Binder design review: bacterial propanoyl-CoA C-acyltransferase

The target is a bacterial propanoyl-CoA C-acyltransferase.

Target sequence: MTFQDINDRIATMAAQKGGLGVSFKFAFPEGIIVVKNDGTVTNENEEADCTISATVENFSKVMSGDLNPMMAVMTGKIKISGDMSVAMKLQNLL

Starting binder: SNLPSVGELFYLVQDLLDKNPPPFPSPYESESVFARIFMAFAEAFEEADKAKSKKEKRKIAKKLISILSKIFDKYPPKIPFKSLINN

This is the structural model for those sequences.
């Protein structure tokens, strides 16, 4: 998957859910995706309640099921900062 | 002694598992152990968000340390877990 593929999937999920009441930032070397409280998406580097950092490769493996998300987090392949309780529950929603 | 918070403990354990993981006998066992650790943290973070005092947050951290200690007693990492929580 590419950065744009990930962005498109995140934007689709955000539109379907209509916002989550919290904001998320997905930070990749290739770019940034911010999902705001209301579900709108921007690629501008804005503040968010929770930041999830990874390579496109590792995040793609998690999305495809090739990398267990719990292992990815616990081994540092996906880094989480900000509101950890919300971040930990996000894995179960996706 | 100065007890790490749930958040500080998460970073310490994440670094431990990344750099000095236990030698697991199989991929199945490593995946199961990481899931148990992740779920222990998820529960601890949720409880800490609801906690209304520093005393309650310390109790949650102590409970989490106990759970992690039991896991790492069976699957000892290359650096002892207790060394991360003793100052």
């Amino acid at each position: 998957m590419t950065f744009q593929d990930i962005n498109d999937r995140i934007a689709t999920m955000a539109a379907q859910k209509g916002g989550l009441g919290v904001s998320f930032k997905f930070a990749f070397p290739e770019g940034i995706i911010v999902v705001k409280n209301d579900g709108t998406v921007t690629n501008e580097n804005e503040e968010a309640d929770c930041t999830i950092s990874a390579t496109v490769e590792n995040f793609s493996k998690v999305m495809s099921g090739d990398l267990n998300p719990m292992m990815a987090v616990m081994t540092g392949k996906i880094k989480i900062s900000g509101d950890m309780s919300v971040a930990m529950k996000l894995q179960n929603l996706l | 002694s100065n007890l790490p918070s749930v958040g500080e403990l998460f970073y310490l354990v994440q670094d431990l598992l990344d750099k000095n993981p236990p030698p697991f006998p199989s991929p199945y066992e490593s995946e199961s152990v990481f899931a148990r650790i992740f779920m222990a943290f998820a529960e601890a973070f949720e409880e800490a968000d609801k906690a209304k005092s520093k005393k309650e947050k310390r109790k949650i951290a102590k409970k989490l340390i106990s759970i992690l200690s039991k896991i790492f007693d069976k699957y000892p990492p290359k650096i002892p877990f207790k060394s991360l929580i003793n100052n």

All structures and binding effects described here are computed estimates, still to be checked by experiment.

The first design makes G7K in the binder's first helix. Against the starting design, predicted binding gives a large advantage to the variant. G7 has no stable contact with the target, whereas K7 lies against target M84, and binder F41 gains a contact with target M88. The long aliphatic stem of lysine probably covers a methionine that glycine cannot reach. G7K is carried forward.

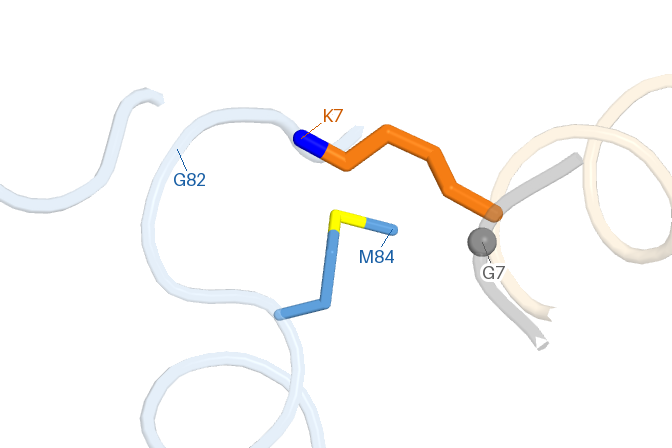
G7K is shown with target G82 and M84, with the old side chain in gray, the new one in orange and the target residues in blue. Only one of the repeated predictions is pictured each time, with dashes for its possible hydrogen bonds; only those that persist from model to model count as bonds in the text.

If F38L is made in the second helix, the binder is predicted to bind far worse than the best design so far. F38 sits among target M70, V73, M74, M88 and Q91, and with leucine the binder has no reliable placement on the target. The smaller side chain likely underfills this mostly hydrophobic patch. F38 stays.

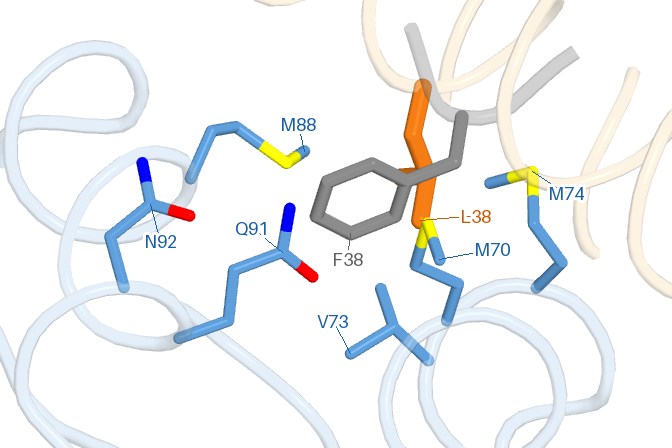
F38L is shown with target M70, V73, M74, M88, Q91 and N92.

The E46K variant, changed further along the second helix, is expected to show much weaker binding than the best design so far. E46 forms a salt bridge with target K89, while K46 only grazes target S85. Binder Y11 picks up target M84, but binder F41 loses target M88. The likely cost is trading an attractive charge pair for like charges, and the change is dropped.

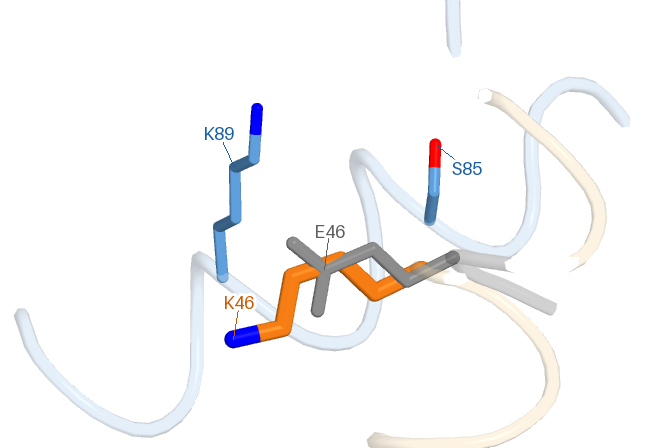
E46K is shown with target S85 and K89.

For F45I, also in the second helix, the computed comparison gives a large advantage to the best design so far. Isoleucine touches target M84, S85 and M88 just as phenylalanine does, although binder F41 again loses target M88. A shorter, branched side chain may cover the same surface less fully than a flat ring. F45 is retained.

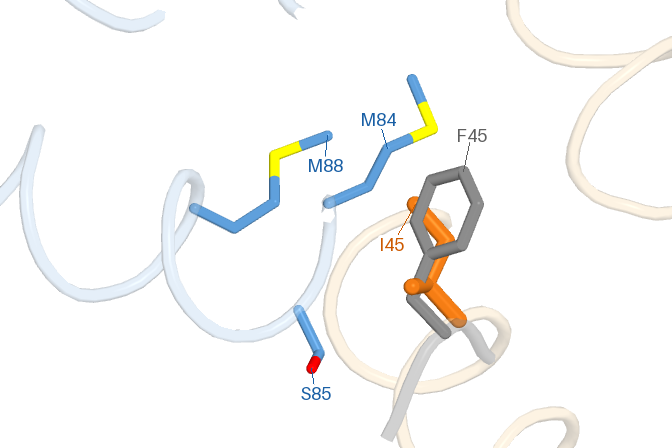
F45I is shown with target M84, S85 and M88.

If A35S is made in the second helix, the binder is predicted to bind about equally well. A35 only brushes target M70, and serine rests against it more fully. A small polar group seems to gain little from meeting a methionine, so alanine remains.

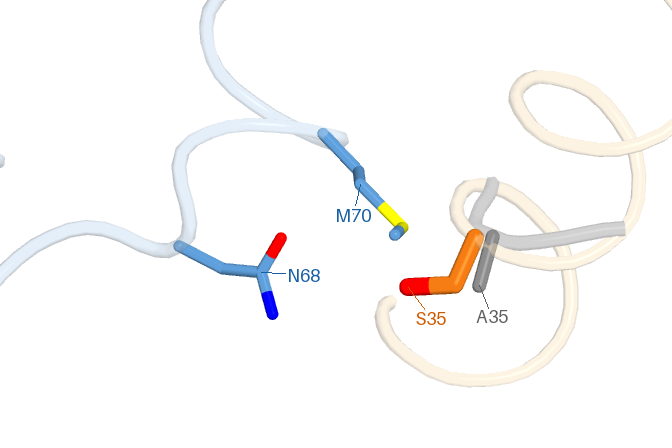
A35S is shown with target N68 and M70.

The K50E variant is expected to bind on par with the best design so far. Neither residue holds a contact with the target from this position late in the second helix, which presumably explains why reversing the charge matters so little. The change is not kept.

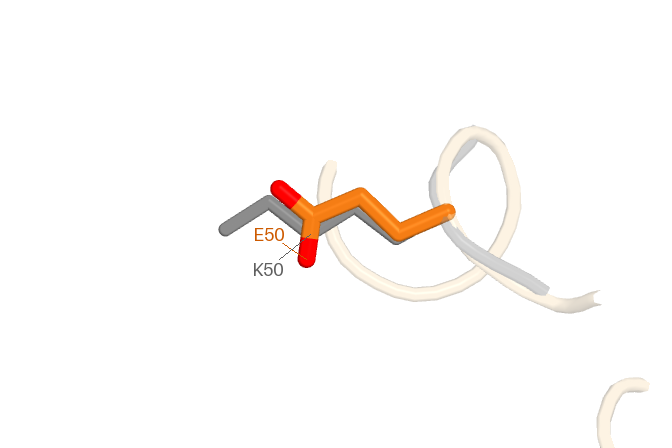
K50E is shown with no target residue near enough to be drawn.

V13F/E46F changes one position in each of the first two helices, and predicted binding strongly favors the best design so far. Beforehand, V13 skims target M74 and E46 pairs with target K89; afterward, the binder cannot be placed with confidence. Removing the salt bridge is a plausible cause, given E46K, but a bulky ring at position 13 could also disturb packing. Both changes are dropped.

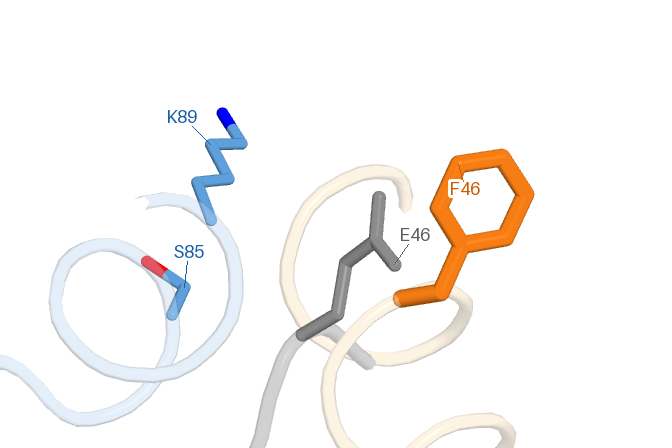
E46F, from V13F/E46F, is shown with target S85 and K89.

If V13I/A42Y is made, again across both helices, the binder is predicted to bind worse. I13 stays at the fringe of target M74, like valine. A42 rests on target M88, and tyrosine extends to target K89 as well. The ring may crowd a spot where the helix approaches the target closely, though its effect cannot be separated from that of V13I. Neither is kept.

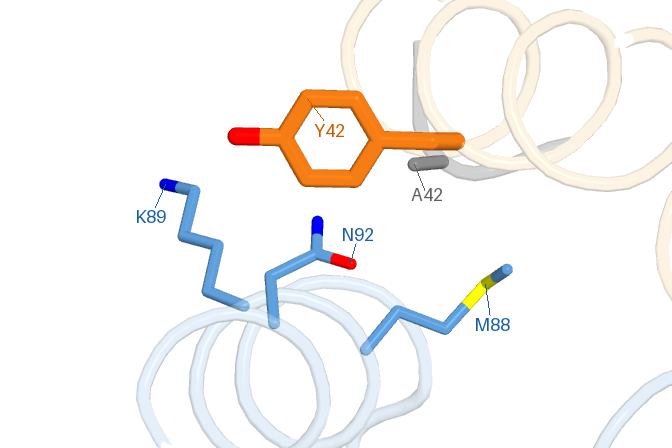
A42Y, from V13I/A42Y, is shown with target M88, K89 and N92.

The M39S variant is expected to show much weaker binding than the best design so far. M39 reaches from the second helix to target M70, whereas serine makes no lasting contact. It is probably too short and polar to replace the packing of one methionine against another. M39 stays.

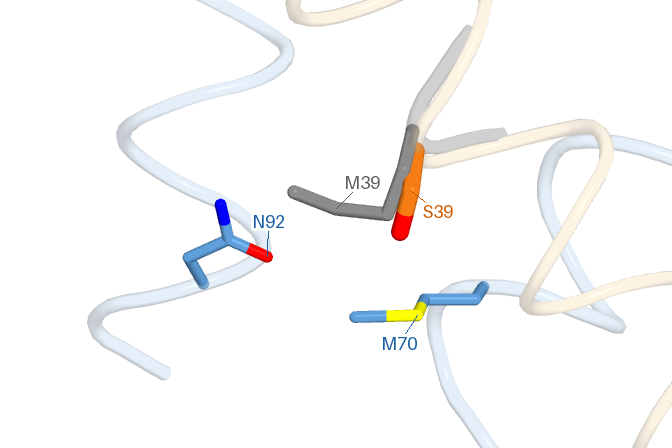
M39S is shown with target M70 and N92.

With E31Q/F41L, both in the second helix, a large predicted advantage goes to the best design so far. There, E31 touches target M71 and F41 spans target M74 and M88, while the variant yields no dependable binding arrangement. Shrinking the ring that bridges those methionines is a reasonable suspect, but neither change is tested alone. Both are set aside.

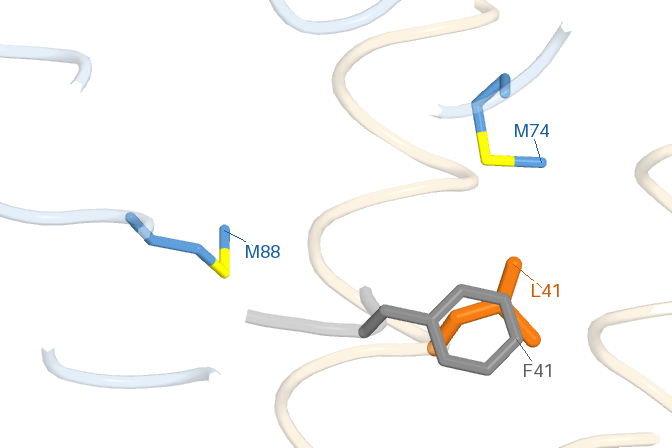
F41L, from E31Q/F41L, is shown with target M74 and M88.

If E31V/F38Y is made in the same helix, the binder is predicted to bind about as well as the best design so far. Position 31 shifts its contact from target M71 to target N68. Y38 retains target M70, V73, M74 and M88, loses target Q91, and adds a hydrogen bond to the backbone of target M88. Set beside F38L, this suggests that an aromatic ring is what position 38 needs, although the two changes could be offsetting each other. Neither is adopted.

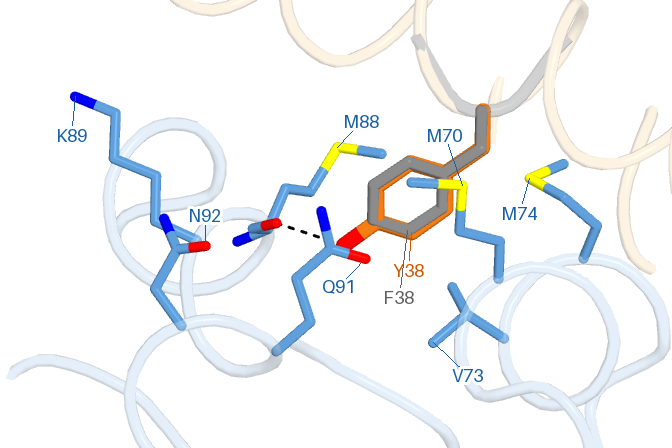
F38Y, from E31V/F38Y, is shown with target M70, V73, M74, M88, K89, Q91 and N92.

The F34Q variant is expected to bind far more weakly than the best design so far. F34, in the second helix, lies across target M71 and T75, and with glutamine the modelled complex becomes uncertain. A polar amide is likely a poor partner for this largely nonpolar surface. The change is dropped.

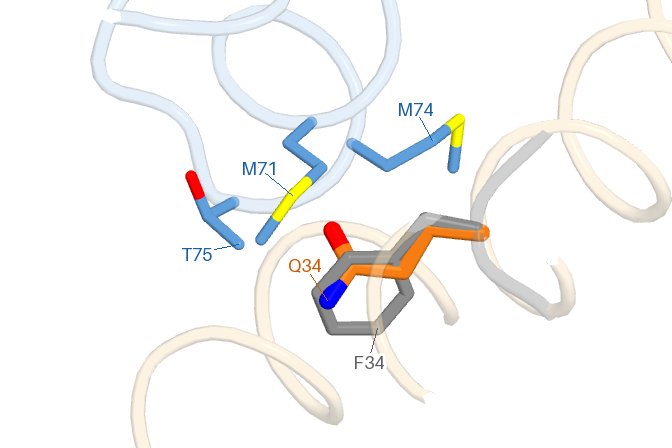
F34Q is shown laid onto the earlier design's pose, with target M71, M74 and T75.

Back in the first helix, K7W against the best design so far comes out at a large predicted disadvantage. Where lysine packs against target M84, tryptophan makes only glancing contact with target I80, G82 and M84. Binder Y11 also loses its hydrogen bond to the backbone of target I80, binder F41 loses target M88, and binder F45 loses target S85. The rigid indole appears to unseat neighboring parts of the interface, so K7 stays.

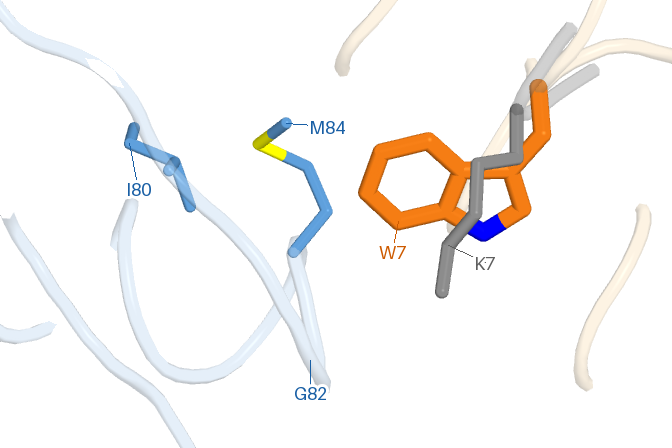
K7W is shown with target I80, G82 and M84.

If D18Q is made in the first helix, predicted binding is about the same. Aspartate and glutamine both lean on target T75, and the longer, neutral side chain finds no new partner. The change is not carried forward.

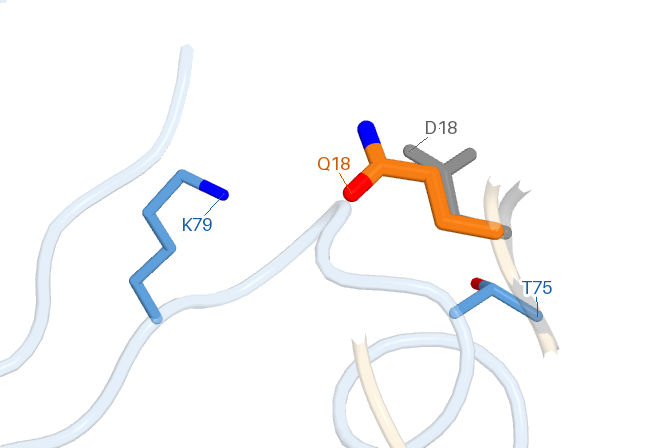
D18Q is shown with target T75 and K79.

The D18E/F34L variant is expected to show stronger binding than the best design so far. E18 keeps target T75 and adds a salt bridge to target K79, while binder Q14 gains a hydrogen bond to the backbone of target I78. L34 holds target M71 but gives up target T75. Glutamate plausibly combines the reach that aspartate lacks with the charge that glutamine lacks, and leucine preserves the hydrophobic character that F34Q removes. The gain belongs to the pair, since neither change is isolated, and both are carried forward.

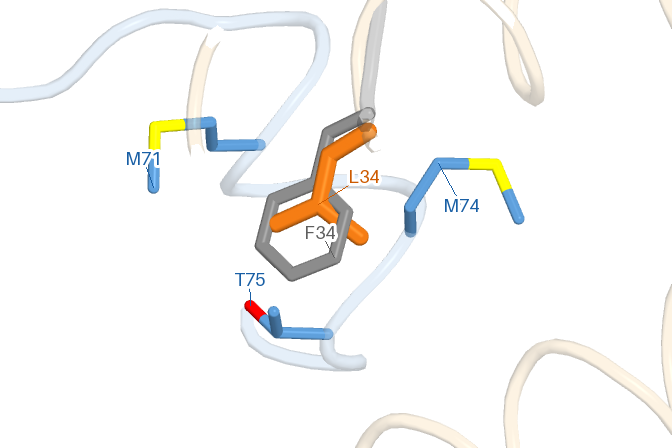
F34L, from D18E/F34L, is shown with target M71, M74 and T75.

For S30E, early in the second helix, the computed comparison with the best design so far favors the variant. Serine hardly reaches target M71, whereas glutamate packs against it. No salt bridge appears, so the benefit may come from the longer side chain more than from its charge. S30E is kept.

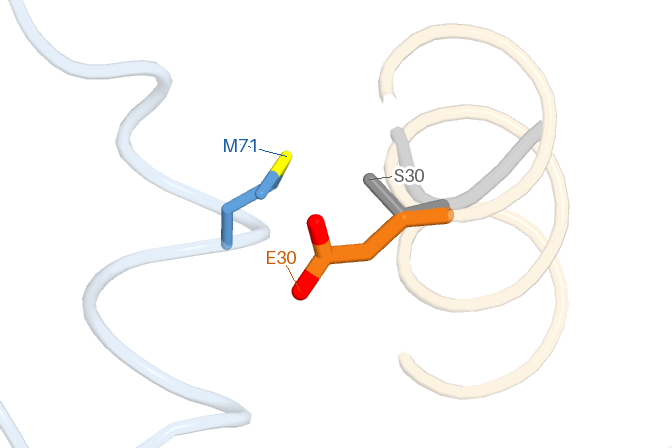
S30E is shown with target M71.

The best design overall is G7K/D18E/S30E/F34L. It is predicted to bind far better than the starting design, and its interface is modelled with confidence.

Final binder: SNLPSVKELFYLVQDLLEKNPPPFPSPYEEESVLARIFMAFAEAFEEADKAKSKKEKRKIAKKLISILSKIFDKYPPKIPFKSLINN

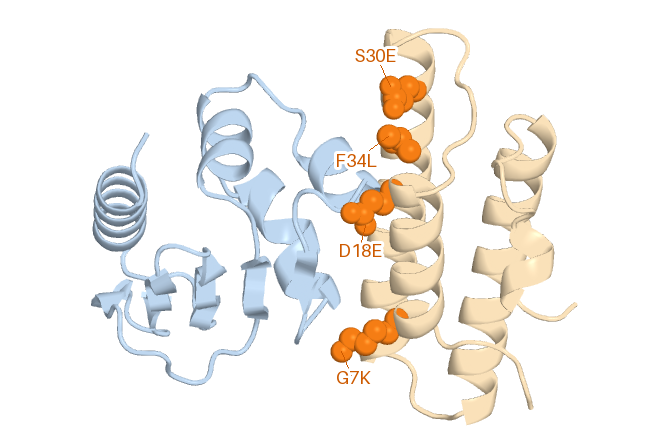
The final complex is shown with the target in pale blue, the binder in pale orange and the side chains that differ from the start as orange spheres.

The predictions favor a binder that covers the target's methionine-rich surface with a closely fitted hydrophobic face. At its center, binder F38 meets target M70, V73, M74 and M88, and binder F45 covers target M84 and M88; both appear to need an aromatic ring. Binder F41 bridges target M74 and M88, though it is changed only as part of a pair. Binder position 39 favors a long nonpolar side chain against target M70, and position 34 a hydrophobic one against target M71. Binder F10, L17 and I37 also pack around target M74 but are untested.

Around that core, the predictions favor long, flexible side chains and complementary charges. Binder K7 lies along target M84 and, in the final model, hydrogen bonds to the backbone of target G82. Binder E30 reaches target M71, while binder E18 and E46 pair with target K79 and K89, respectively. Binder Y11 and Q14, never varied, hydrogen bond to the target's backbone.

The changes to avoid, on these predictions, are smaller aliphatic residues at binder positions 38 and 45, polar replacements at 34 and 39, glycine or a bulky ring at 7, and a positive charge at 46. Enlarging positions 13 and 42 also calls for caution, although that evidence comes only from combined changes.